The target is an ABM domain-containing protein.

Target sequence: MIMRIFQVVTRPGKEEEFAEFFHTIAIPLLRRTEGIVEVLPGAARPESPREFSVVMVWRDLASLKAFADEDYTRPHVDPAEEDLVESRLIRHYELVEGGIIRR

Starting minibinder sequence: SNIKKSKKEQREIRKIIKALQKRVNAVEDTPEPQDEEKRRRKEAEMRTIMKKMAKLIRLVFGV

Co-folded model of the target and the binder:
């Protein structure tokens, strides 16, 4: 399974608008996406008010490519046209199973 | 794909995604049909809406 880590730093003053989009649109959509196994969204904390993240687990590479396109390692947004986002980070890892703590 | 969308277009796309999400919620709130054909139509509708939302969210969120 593939772990995909996505991080956003919002533009100054866009935190609340991004947070609304993040909570009401992005998270519910990702949870329903074909090929998603797990979604761990991280909203901003007071010490980093413009930073948001999502850790995703994808069933396989084919399902991730169906969602994110063949060029899945890069964002497909022109930085000059960014409305809410200042910067992004996208990283991929092989998921190491057996580390989950269940309560 | 390097798709260039203006800030105004991105805001409009976010509104479209929100409207599509309301449709998903409405479909899910519908009782599960007993008829197999109706059940398959509901599933096909859900897949179509989800594919459209996924395409649009990549244009504005970049996830």
């Amino acid at each position: 399974m593939i772990m995909r880590i996505f991080q956003v730093v919002t533009r100054p003053g866009k935190e609340e608008e991004f947070a609304e989009f993040f909570h009401t649109i992005a998270i519910p959509l990702l949870r329903r996406t074909e090929g998603i196994v797990e979604v761990l969204p991280g909203a901003a904390r007071p010490e980093s008010p413009r930073e948001f993240s999502v850790v995703m687990v994808w069933r396989d590479l084919a399902s991730l490519k169906a969602f994110a396109d063949e060029d899945y390692t890069r964002p497909h947004v022109d930085p000059a046209e960014e409305d809410l986002v200042e910067s992004r980070l996208i990283r991929h890892y092989e998921l190491v199973e057996g580390g989950i703590i269940r309560r | 794909s390097n798709i260039k969308k203006s800030k105004k277009e991105q805001r409009e796309i976010r509104k479209i995604i929100k409207a599509l999400q309301k449709r998903v919620n409405a479909v899910e709130d519908t009782p599960e049909p007993q008829d197999e054909e109706k059940r398959r139509r509901k599933e096909a509708e859900m897949r179509t809406i989800m594919k459209k939302m996924a395409k649009l969210i990549r244009l504005v969120f970049g996830v």

All structures and binding changes here come from a model's predictions of each variant's interface, not from measurements.

What happens when the starting binder receives F61Y and V63Y?

Prediction: Computed affinity is about the same, so the starting design stays. Binder Y61 keeps the contacts with target F18, F21 and R88, trading F6, F22 and A26 for L84. Binder Y63 still meets target F6 and L30 but exchanges M56 and F67 for A26 and V54. The gains and losses may cancel.

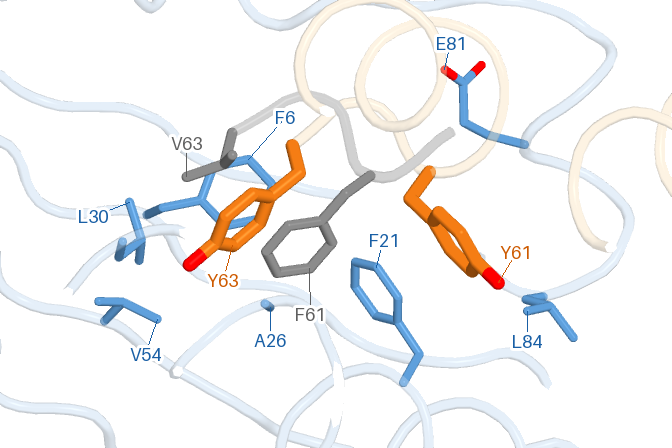
F61Y and V63Y near target F6, F21 and L30, with old side chains in gray, new ones in orange and target residues in blue. In every panel, a dashed line is a polar contact in that particular model; the description keeps to bonds found in a majority of the models.

How does a design with R14Y and V63Q fare?

Prediction: The pair is predicted to diminish binding and is dropped. Binder R14 forms salt bridges with target E17 and D83, while binder V63 rests among hydrophobic side chains. Losing the charge or adding polarity could each be costly, but the new design cannot be placed reliably.

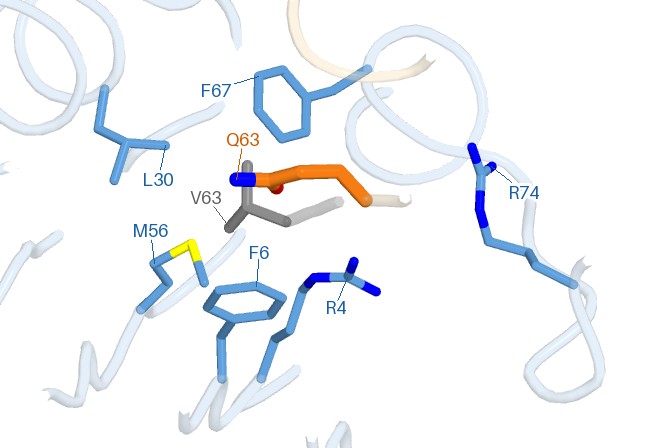
V63Q with target F6, L30, M56 and F67.

What does K7D do in the binder's first helix?

Prediction: It is computed to be unfavorable, and lysine stays. Binder K7 lies near the positive target R11 but also against the acidic E82 and D83. Those acids may repel an aspartate, although the new pose is uncertain.

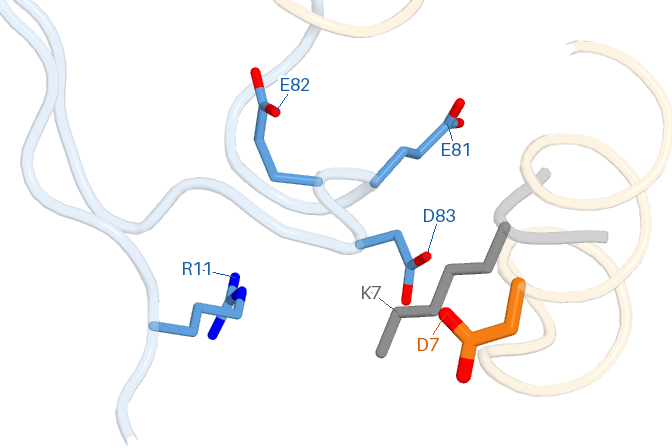
K7D with target R11, E82 and D83.

What about Q21N, farther along that helix?

Prediction: It is predicted to boost binding, giving a new best design so far. Binder Q21 only grazes the target, whereas N21 hydrogen bonds to the backbone of target T24 and rests against I25. The shorter polar side chain seems to fit this spot better.

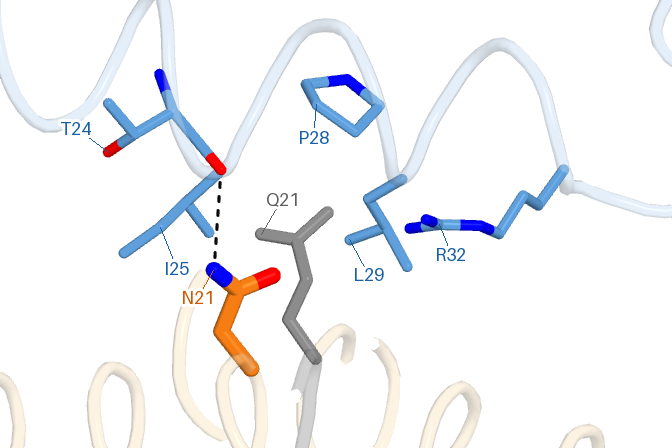
Q21N with target T24, I25, P28 and L29.

Does K5L, in the binder's opening loop, change anything?

Prediction: Predicted affinity increases, and the mutation is carried forward. Binder K5 only brushes target E81, and L5 makes similarly faint contact with P75, H76, V77 and E81. The benefit may be indirect, since binder Q10 and R58 gain hydrogen bonds to the target backbone at D83 and A68, respectively.

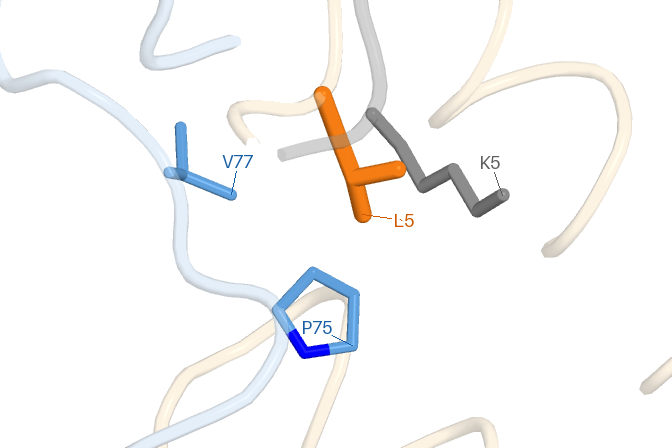
K5L with target P75 and V77.

How does Q10M compare with the best design so far?

Prediction: Predicted affinity decreases, so glutamine remains. Binder Q10 hydrogen bonds to the backbone of target E81 and D83. Methionine lies against target V77 and E82 but cannot donate those bonds, a likely reason for the decline. The salt bridge from binder K4 to target D78 also disappears.

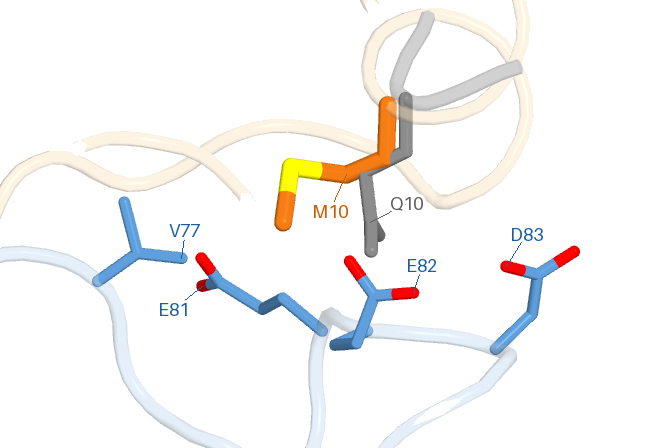
Q10M with target V77, E81, E82 and D83.

What follows from R58D in the binder's second helix?

Prediction: Predicted binding is essentially unchanged, and arginine stays. Binder R58 bonds to the backbone of target F67 and A68 and pairs with D69, while aspartate makes no lasting contact. These interactions apparently contribute little.

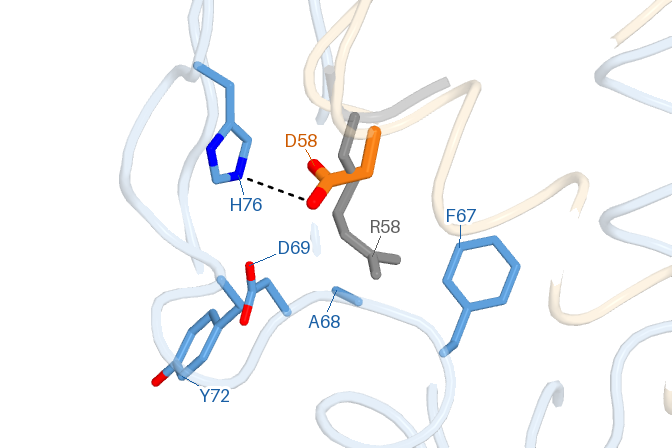
R58D with target F67, A68 and D69.

What if F61D and G62E are made together?

Prediction: The pair is predicted to diminish binding greatly and is discarded. Binder F61 sits against target F18, F21, L84 and V85, and binder G62 skims target R88 and I90. No dependable pose emerges for the new design. Acids probably suit this hydrophobic patch poorly, though the mutations' separate effects are unknown.

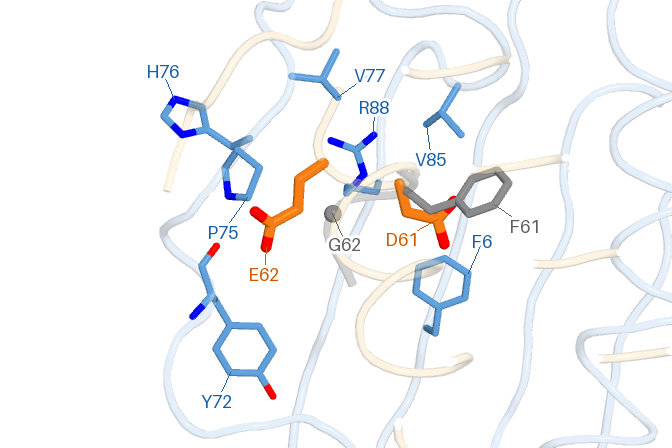
F61D and G62E laid onto the earlier design's pose, with target F6, V85 and R88.

What is the effect of Q34K with M50E?

Prediction: The pair is computed to be roughly neutral and is not kept. Binder position 34 has no stable target contact either way. Binder E50 keeps methionine's contacts with target L29 and R32 and adds a salt bridge to R32. That gain may be offset as binder V24 and N25 lose contacts with R32, and binder K4 its bridge to target D78.

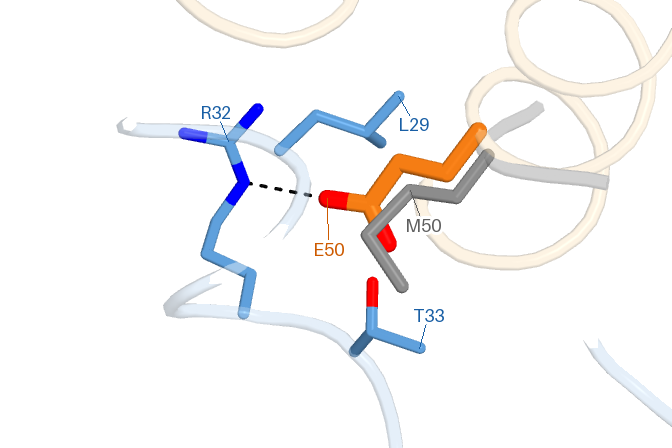
M50E with target L29, R32 and T33.

And M46D, in the second helix?

Prediction: Predicted affinity decreases sharply, so methionine stays. Binder M46 only brushes target R32, and the new pose is uncertain, so contacts do not explain the loss. Aspartate, a poor helix former, may disturb the binder's own fold.

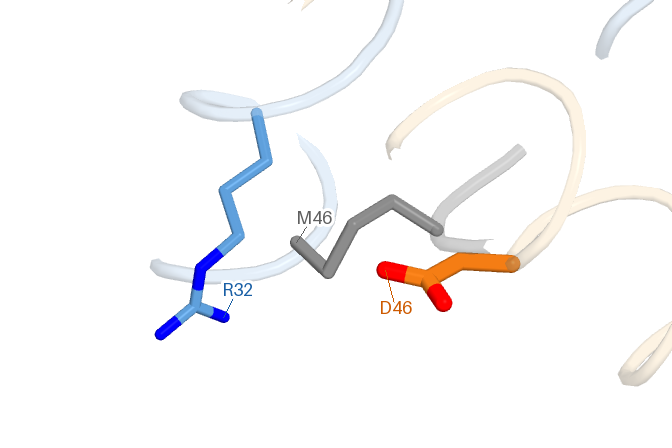
M46D laid onto the earlier design's pose, with target R32.

How does the binder respond to R14P?

Prediction: The mutation is computed to be highly unfavorable and is dropped. Proline cannot replace arginine's salt bridges to target E17 and D83, and it probably distorts the first helix too. The design has no reliable placement on the target.

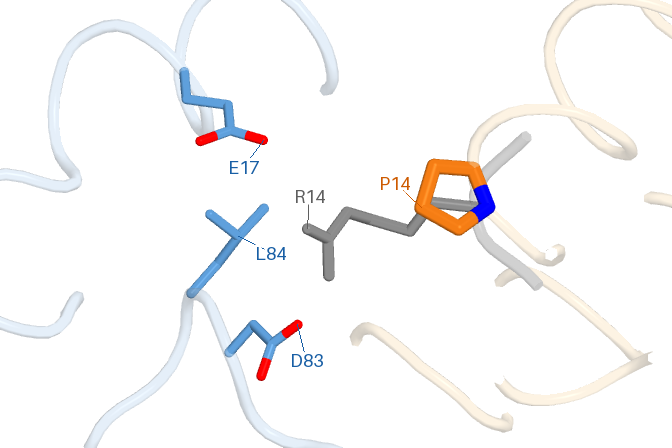
R14P with target E17, D83 and L84.

What happens when F61Y is paired with V63M?

Prediction: The pair is predicted to boost binding, and both join the best design so far. Binder Y61 retains most of phenylalanine's contacts. Binder M63 keeps the backbone hydrogen bond to target R4 and the contact with F6, and reaches A26 and L30 in place of I90. Flexible methionine may fill this hydrophobic site well, but neither mutation is tested alone.

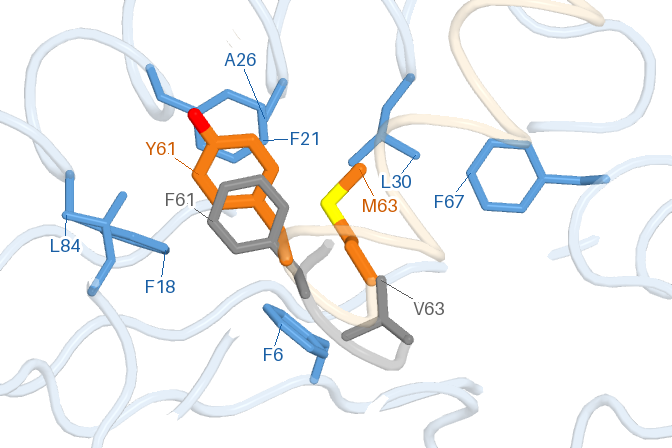
F61Y and V63M with target F6, F18, F21, A26 and L30.

Does K18Q make a difference?

Prediction: Predicted affinity holds about level, and lysine remains. Either side chain makes only glancing contact with target I25, so little seems to be at stake.

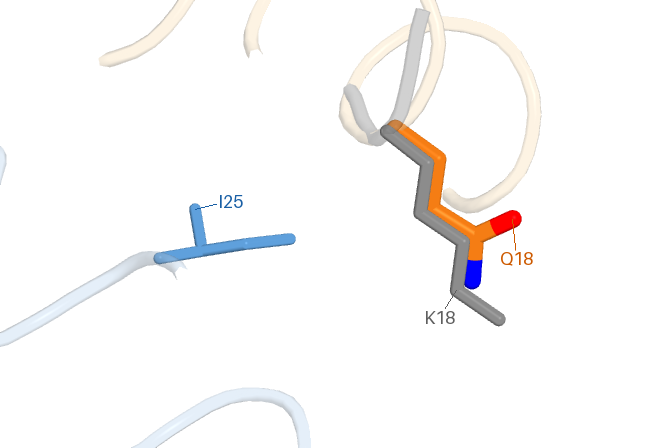
K18Q with target I25.

What comes of combining N21S and V24L?

Prediction: The pair is computed to be favorable and is carried forward. Binder S21 stays against target I25 but lacks the hydrogen bond to T24. Binder L24 meets target R32, as valine does. The larger leucine might cover that arginine better, but the contacts do not show which mutation helps.

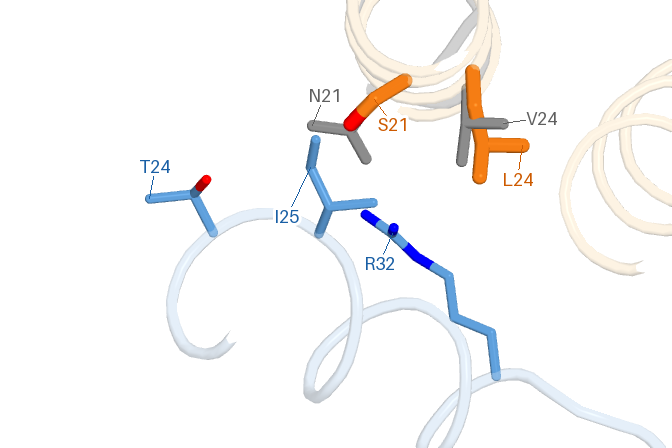
N21S and V24L with target T24, I25 and R32.

How does M50E fare alongside K18M?

Prediction: Predicted affinity decreases, and neither is kept. Binder position 18 still only grazes target I25. Binder E50 touches target L29 and R32 but loses T33 and forms no salt bridge this time, while binder N25 loses its hydrogen bond to R32. The absent bridge may explain the contrast with the earlier M50E design, though K18M could contribute.

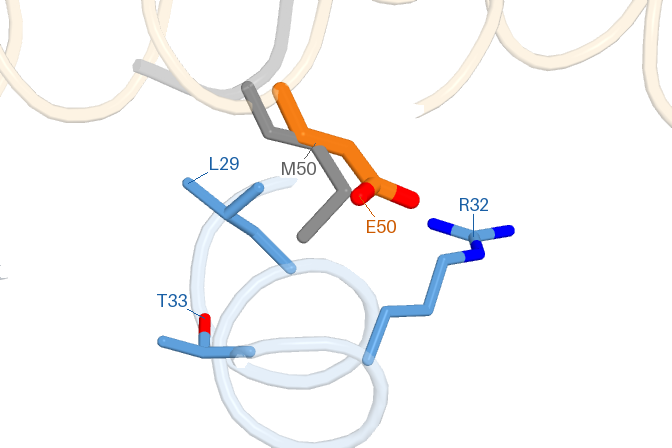
M50E beside target L29, R32 and T33.

What if the binder takes K7N and R11N?

Prediction: The pair is predicted to diminish binding and is set aside. Binder N7 gains a hydrogen bond to the backbone of target E81, but binder Q10 loses its own. Salt bridges also vanish between binder position 11 and target D83, and between binder R14 and target E17. This acidic surface appears to prefer positive partners.

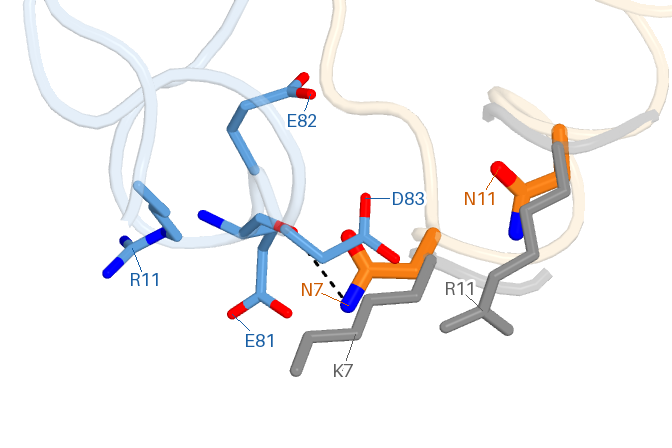
Binder mutations K7N and R11N with target R11, E81, E82 and D83.

What does S21V do?

Prediction: It is computed to be unfavorable, so serine stays. Both side chains lie against target I25, leaving no clear explanation in the contacts. Branched, nonpolar valine may suit this helical site less well than a small polar residue.

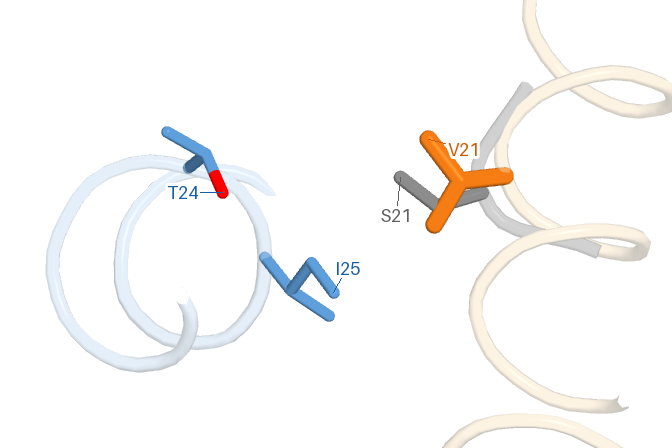
S21V with target T24 and I25.

Which design is best overall?

It carries K5L, Q21S (by way of Q21N), V24L, F61Y and V63M. Its predicted binding is far better than the starting design's, and its interface is modelled with confidence.

Final sequence: SNIKLSKKEQREIRKIIKALSKRLNAVEDTPEPQDEEKRRRKEAEMRTIMKKMAKLIRLVYGM

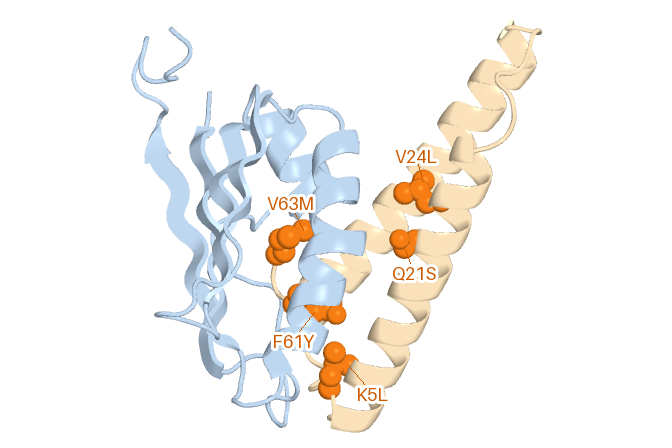
The whole final complex, with the target in pale blue, the binder in pale orange and side chains that differ from the start as orange spheres.

What does this target want from a binder?

The predictions favor positive side chains at binder positions 7, 11 and 14, facing the acidic patch around target E17 and D83, and a hydrogen bond donor at binder position 10. They also favor an aromatic residue at binder position 61, against target F18, F21 and L84, paired with a flexible hydrophobic one at 63, against target F6, A26 and L30. Elsewhere on the binder, they prefer a small polar residue at 21, leucine at 5 and methionines at 46 and 50, with leucine at 24 supported only together with S21. Binder positions 18 and 58 each tolerate a substitution. The predictions argue against aspartate at 7 or 46, acids at 61 and 62 together, nonpolar replacements at 10 or 21, and proline at 14.